The target is the transcriptional regulatory protein YycF from Myxococcota, or possibly a single domain of it.

Target sequence: MVVDPDADSRKRVVELLREAARAARDPGTSAGPGAVAPPTDESHTLAVHEADNGNAAWALVEVVKPDLVVAEILLEGLSGMQLLRRLRERYEADAPAMIFVTTMSNEVDRYWALRNGATAYIIKPFDDEFLRARATKFFEDRDEGGLDLDSNWIAVP

The binder is a minibinder of 94 residues, starting from this sequence: SLSSLTKENVEFLRDLAFQLARKIGANSARGKRVFKKLMRKIKKENGVDPDDELFSDDKFDDEAKDFDLSEEELVERLNIYLDGSGSFVEDILN

The predicted pose of the binder on its target:
């Protein structure tokens, strides 16, 4: 699930997640920028749901039960931090992984997010490769039995 | 008994709340009221009894962390980190 009020940022993240899922399936091959990917069967594609605010995201999580949430922190309604906390309280060990992609660059915000169970913290603007690599690792680990990613990775322009 | 993570989260949020109260006026009636209200919310959201003596709302440690944040930035973080409306902290300040 991708949660961002900015439609262009949200669509960019969706594309990067789809690239990462394809790369995880074929780990010896990397799709570069502008590469044309062949059409894939829907049964083999990543299902991606979008929301533009925290309240819609929360309602959607209960219906879809996503494996991964990629979210901005600055959301209308529930913030990304509140969303993270509610997910971990509601679902405990079954909570989706959370990757933040956010304009919030203060060390305090990163510290809080990572201590409270965020898988990664990526600061906008970011290099596409940082998000793609983290998502690829997540999808590879899910296909091999799902693991918590133990990383304090930050993308700084 | 509190988990280590829960204790550290409460202490971190307390340090933010204390810094905000100090910018308002730590010895003022308003500053003290704001700190008490924030601590009650912090305890509740972290599964701590609001009346728990471990986190007294009239005890300050002079070793509390001092974050390089403005008053506005402190308000924003407390709203973002605590489960409330986007104006929760502003409502406390009024």
């Amino acid at each position: 699930m991708v949660v961002d009020p900015d439609a262009d940022s949200r669509k960019r993240v969706v594309e990067l997640l789809r690239e990462a899922a394809r790369a995880a399936r074929d780990p010896g091959t990397s799709a570069g920028p502008g590469a044309v990917a062949p059409p894939t069967d829907e049964s083999h594609t990543l299902a991606v749901h979008e929301a533009d605010n925290g309240n819609a995201a929360w309602a959607l999580v209960e219906v879809v039960k996503p494996d991964l949430v990629v979210a901005e922190i600055l959301l209308e309604g529930l913030s990304g931090m509140q969303l993270l906390r509610r997910l971990r309280e509601r679902y405990e060990a079954d909570a989706p992984a959370m990757i933040f992609v956010t304009t919030m660059s203060n060390e305090v915000d990163r510290y809080w997010a990572l201590r409270n169970g965020a898988t990664a913290y990526i600061i906008k603007p970011f290099d596409d490769e940082f998000l793609r690599a983290r998502a690829t690792k997540f999808f590879e680990d899910r296909d091999e039995g799902g693991l918590d990613l133990d990383s304090n990775w930050i993308a700084v322009p | 008994s509190l988990s280590s993570l829960t204790k550290e989260n409460v202490e971190f949020l307390r340090d933010l709340a204390f810094q905000l109260a100090r910018k308002i006026g730590a010895n003022s009636a308003r500053g003290k009221r704001v700190f008490k209200k924030l601590m009650r919310k912090i305890k509740k959201e972290n599964g701590v009894d609001p009346d728990d003596e471990l986190f007294s709302d009239d005890k300050f440690d002079d070793e509390a962390k001092d974050f390089d944040l403005s008053e506005e930035e402190l308000v924003e973080r407390l709203n973002i980190y605590l489960d409330g409306s986007g104006s929760f902290v502003e409502d406390i300040l009024n």

The site on the target spans helices and loops. The helices contribute M81, Q82, R85, V108, D109, W112, R115 and N116, and the loops contribute I73, L74, L75, E76, G77, S79, M104 and N106.

All structures and effects on binding described here come from computation, and none has been measured. Each round makes one edit to the working design, meaning the best binder so far, and compares the result with it.

## Round 1: G84D

The binder's G84 lies in a loop and makes a backbone hydrogen bond to the target's Q82. What does G84D do by adding an acidic side chain there?

The edit is computed to be neutral, so the working design keeps G84. The aspartate has no lasting contact with the target, and the bond to Q82 disappears. That bond seems to contribute little at this stage.

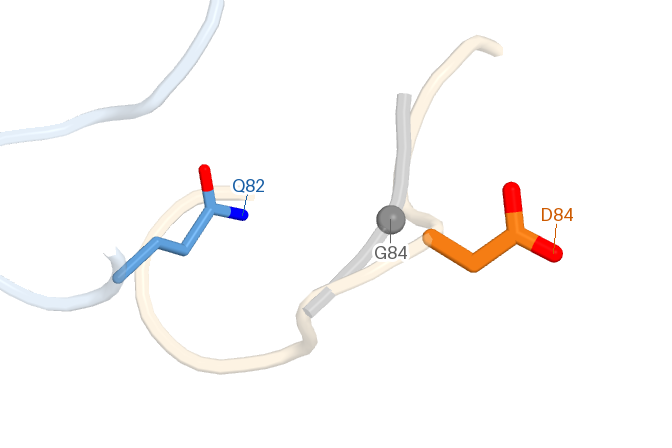
The G84D edit near the target's Q82, with the old residue in gray, the new side chain in orange and target residues in blue. Only one of the repeated predictions is pictured each time, with dashes for its possible hydrogen bonds; the text goes by what most predictions agree on, which may be fewer bonds.

## Round 2: N46F

N46, in the binder's second helix, has no consistent contact with the target. How does the design respond to N46F, which replaces a small polar side chain with an aromatic ring?

This edit is expected to help, and F46 enters the working design. The ring rests against the target's R85 and W112. Phenylalanine can pair with another aromatic ring and lie along an arginine side chain, so it probably covers surface that asparagine leaves unused.

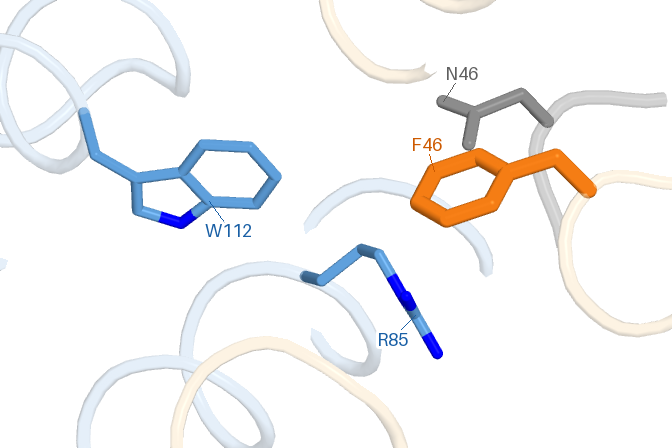
The N46F edit with the target's R85 and W112.

## Round 3: L69P

The binder's L69 sits in a loop and leans against the target's V108. What follows from L69P?

The edit is computed to be strongly unfavorable, and L69 stays. Proline makes no regular contact with the target. Elsewhere, the binder's E45 gains a salt bridge to the target's R86, and the binder's G84 a backbone hydrogen bond to the target's Q82, but these do not compensate. Proline removes leucine's hydrophobic reach and restricts the backbone, so it may both break a local contact and reshape the loop.

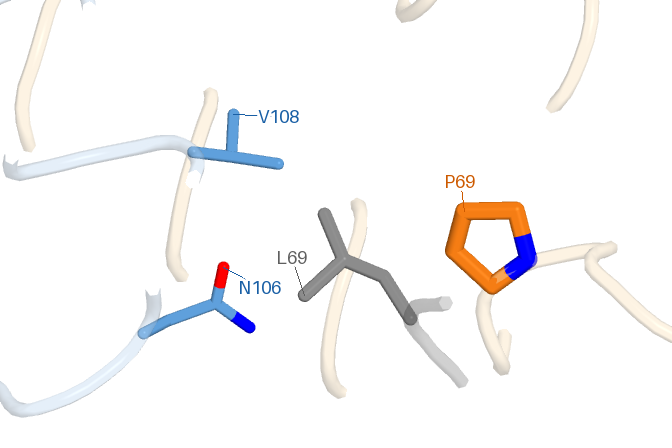
The L69P edit with the target's N106 and V108.

## Round 4: E76L

In the binder's third helix, E76 only grazes the target's L74 and M104. Does exchanging its charge for a hydrocarbon side chain, through E76L, make a difference?

The exchange is computed to be favorable, and the working design takes L76. The leucine settles against the target's L74. A carboxylate is costly to pull out of water beside nonpolar residues, whereas leucine benefits from being buried, which likely explains the gain.

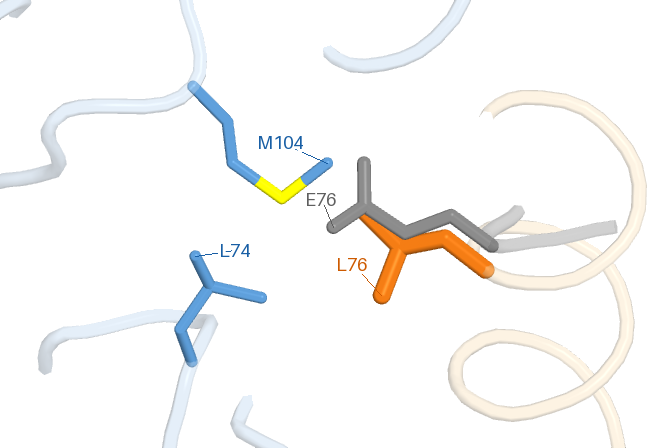
The binder's E76L edit with the target's L74 and M104.

## Round 5: E45Q

E45, in the binder's second helix, lies against the target's R85 and forms a salt bridge with it. E45Q keeps nearly the same shape but removes the charge. What is the effect?

Essentially no change in binding is expected, and E45 remains. Glutamine still lies against R85, with a backbone hydrogen bond in place of the salt bridge. The binder's D83 also loses its salt bridge to the target's R86. In this design, the close fit and the hydrogen bond appear to make up for the missing charge.

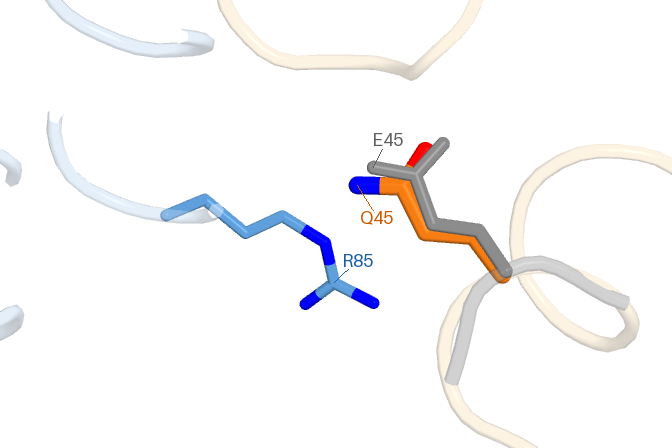
The E45Q edit with the target's R85.

## Round 6: G84R

The binder's loop residue G84 now has only a glancing contact with the target's Q82. How does the long, positive side chain introduced by G84R fare?

It is computed to make no real difference, so glycine is kept. Arginine likewise just brushes Q82, while the binder's F12 picks up a contact with the target's Y111. With both charges tolerated and neither rewarded, a side chain here probably points mostly into solvent.

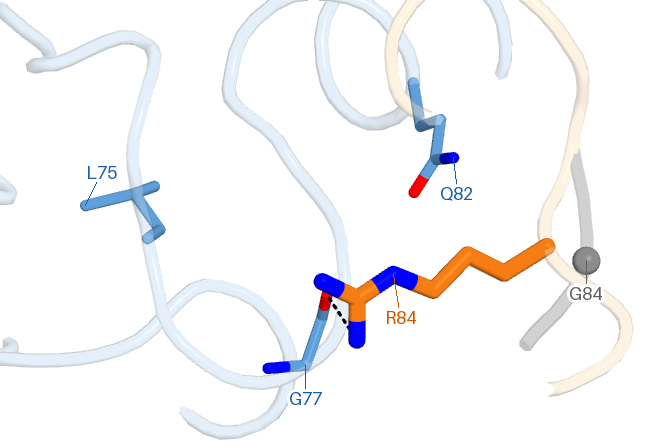
The G84R edit with the target's L75, G77 and Q82.

## Round 7: S87D

S87 belongs to the binder's fourth helix and does not reliably touch the target. What comes of giving it a negative charge with S87D?

The edit is expected neither to help nor to hurt, and it is not carried forward. Aspartate finds no partner on the target either. The position seems too far from the interface for this charge to matter.

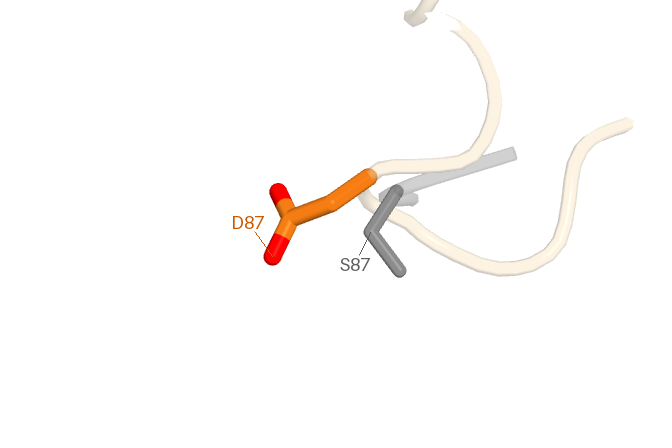
The S87D edit, with no target residue near enough to be drawn.

## Round 8: L82M

The binder's L82, in the third helix, makes a backbone hydrogen bond to the target's Q82. What happens with L82M, which substitutes a more flexible hydrophobic side chain?

Predicted binding holds about level, and the working design retains L82. Methionine preserves the backbone bond. Elsewhere, the binder's F12 meets the target's Y111, and the binder's Y81 bonds to the backbone of the target's D109, with no net benefit. Since position 82 engages through its main chain, a similar side chain can plausibly serve equally well.

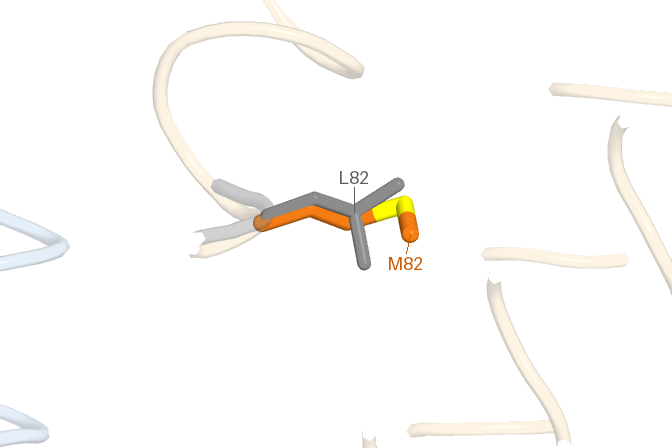
The binder's L82M edit, with no target residue close enough to appear.

## Round 9: Y81Q

Also in the third helix, the binder's Y81 presses against the target's M81 and W112 and hydrogen bonds to its D109. What does Y81Q do by replacing the ring with a smaller polar amide?

The edit is expected to help, and Q81 joins the working design. Glutamine gives up tyrosine's contacts and hydrogen bonds to the target's R85, through both backbone and side-chain interactions.

The surrounding interface shifts too. The binder's I80 now reaches the target's I73 and L74, and the binder's E8 rests on the target's W112. Meanwhile, the binder's N9 and L13 leave W112, and its E45 keeps the salt bridge to R85 but no longer lies closely against it. The gain may come from the new hydrogen bonds, from the fuller seating of I80, or from both.

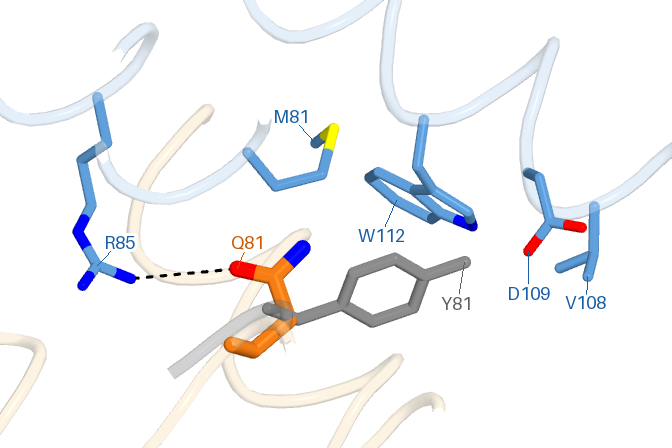
The binder's Y81Q edit with the target's M81, R85, V108, D109 and W112.

## Round 10: L5E

L5, in the binder's first helix, lies along the target's R115. L5E puts a negative charge near that arginine. How does it compare?

The edit is computed to be unfavorable, so leucine stays. Glutamate forms no salt bridge with R115 and only skims the target's R88 and N116. The binder's E8 also loses its hold on the target's W112. Leucine probably suits the nonpolar stem of the arginine and helps seat the first helix, and a nearby opposite charge does not guarantee an ion pair.

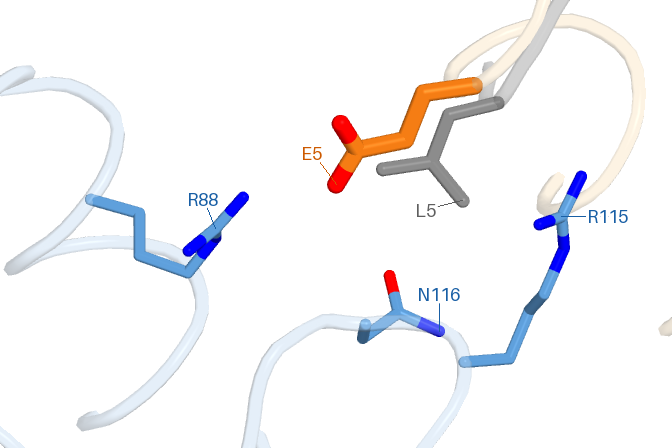
The L5E edit with the target's R88, R115 and N116.

## Round 11: I80L

The binder's I80, in the third helix, nestles among the target's I73, L74, M81 and M104 and makes a backbone hydrogen bond to its S79. What is the result of I80L, which moves the branch point of the side chain?

The swap is computed to be neutral, leaving I80 in place. Leucine keeps I73, L74, M104 and the backbone bond, and trades contact with M81 for a closer fit against S79. This hydrophobic patch appears to accept either shape.

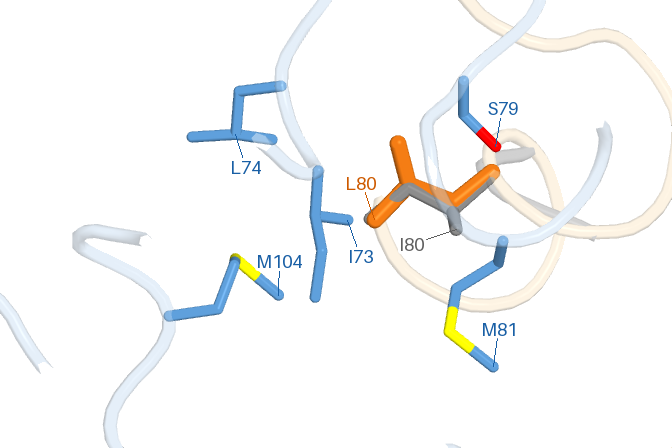
The I80L edit with the target's I73, L74, S79, M81 and M104.

## Round 12: E45Q

In the present working design, which carries Q81, the binder's E45 meets the target's R85 through a salt bridge alone. What does E45Q do in this setting?

Here it is expected to hurt, and E45 is retained. Glutamine makes only faint contact with R85. The binder's G84 loses its backbone bond to the target's Q82, and the binder's S85 loses its contact with the target's E76 and its main-chain bond to the target's G77. New backbone bonds from the binder's N79 and L82 to the target's Q82, and a contact between the binder's Q81 and the target's M81, do not offset this.

In round 5, glutamine stays close to R85 and bonds to it, whereas here nothing at this position replaces the salt bridge. The value of the charge thus seems to depend on the surrounding interface.

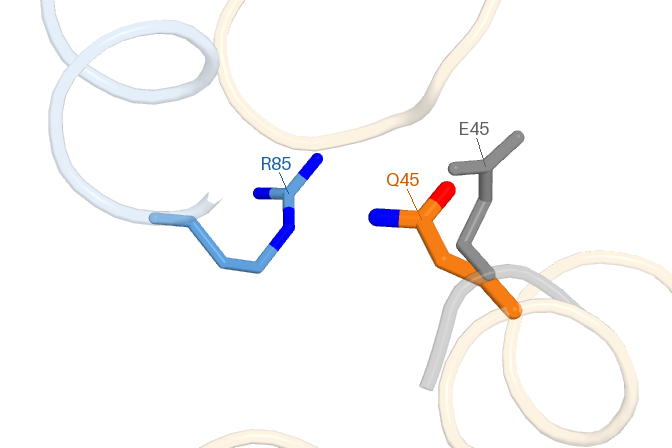
The E45Q edit in the design carrying Q81, with the target's R85.

## Round 13: I80D

The binder's I80 still touches the target's I73, L74, M81 and M104, with its backbone bonded to S79. How does the design take I80D, a change to a short acidic side chain?

The edit is expected to hurt severely, and isoleucine is kept. The variant yields no trustworthy bound arrangement, so its contacts cannot be described. Aspartate would probably bury a charge among nonpolar residues while filling less of the space. Together with the tolerance for leucine, this suggests that hydrophobic bulk matters more here than exact shape.

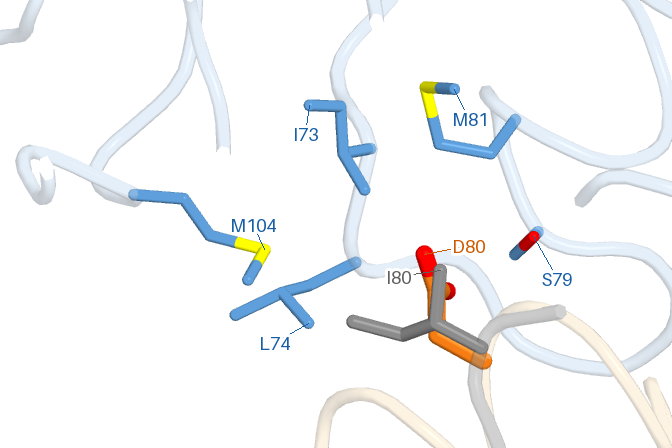
The I80D variant laid onto the working design's pose, with the target's I73, L74, S79, M81 and M104.

## Round 14: Q81M

The binder's Q81 hydrogen bonds to the target's R85. What happens when Q81M supplies a nonpolar side chain of similar length?

The change is computed to be unfavorable, and Q81 stays. Methionine drops the bonds to R85 and rests on the target's W112. The binder's N9 and L13 return to W112 and its F12 touches the target's Y111, while its E8 leaves W112 and its I80 loses the target's I73 and L74.

This largely restores the arrangement seen with tyrosine. Both tyrosine and methionine turn toward W112 and trail glutamine, which suggests that bonding to R85, with the accompanying fit of I80, is the better use of this position.

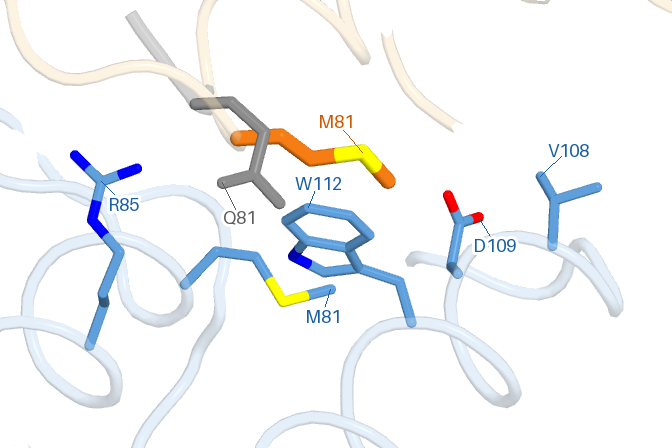
The binder's Q81M edit with the target's M81, R85, V108, D109 and W112.

## Round 15: E90Q

E90, in the binder's fourth helix, makes no persistent contact with the target. What does removing its charge with E90Q do?

No appreciable effect on binding is expected, and the edit is set aside. Glutamine also stays clear of the target, so the charge here probably has little bearing on the interface.

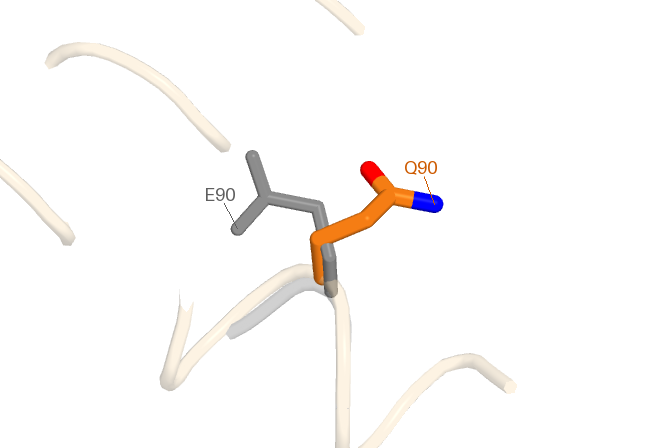
The E90Q edit, with no target residue within drawing range.

## What this target wants

The best design overall carries N46F, E76L and Y81Q. It is computed to be far more favorable than the start, and its interface is predicted with confidence.

Final sequence: SLSSLTKENVEFLRDLAFQLARKIGANSARGKRVFKKLMRKIKKEFGVDPDDELFSDDKFDDEAKDFDLSEEELVLRLNIQLDGSGSFVEDILN

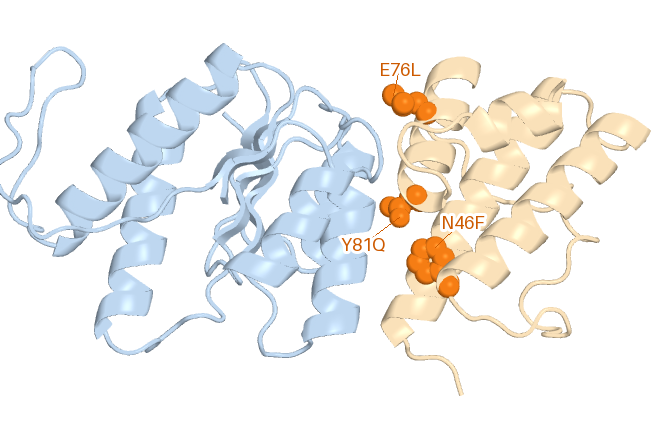
The whole final complex, with the target in pale blue, the binder in pale orange and the side chains that differ from the start as orange spheres.

The predictions favor hydrophobic side chains toward the target's I73, L74, M81 and M104. Binder position 80 anchors this patch with isoleucine or leucine. Leucine is also preferred to glutamate at nearby binder position 76, although its contact with L74 is not prominent in the final model.

Around the target's R85, they favor a mixture on the binder: an acid at 45, an aromatic ring at 46 and a hydrogen-bonding glutamine at 81. They also favor keeping leucine at binder position 5, against the target's R115, and at 69, which touches the target's V108 earlier and its N106 in the final model.

Other modelled contacts are untested by edits. The binder's F12 and F67 meet the target's V108, with F12 also on W112. The binder's E8 and R77 form salt bridges to the target's R115 and D109, respectively. Its N9 bonds to the target's N116, and its S85 to the backbone of the target's G77.

On the binder, the predictions argue most strongly against aspartate at 80 and proline at 69. They also disfavor glutamate at 5, tyrosine or methionine at 81, and removing the charge at 45 once Q81 is present. The edits tried at 82, 84, 87 and 90 are computed to change little.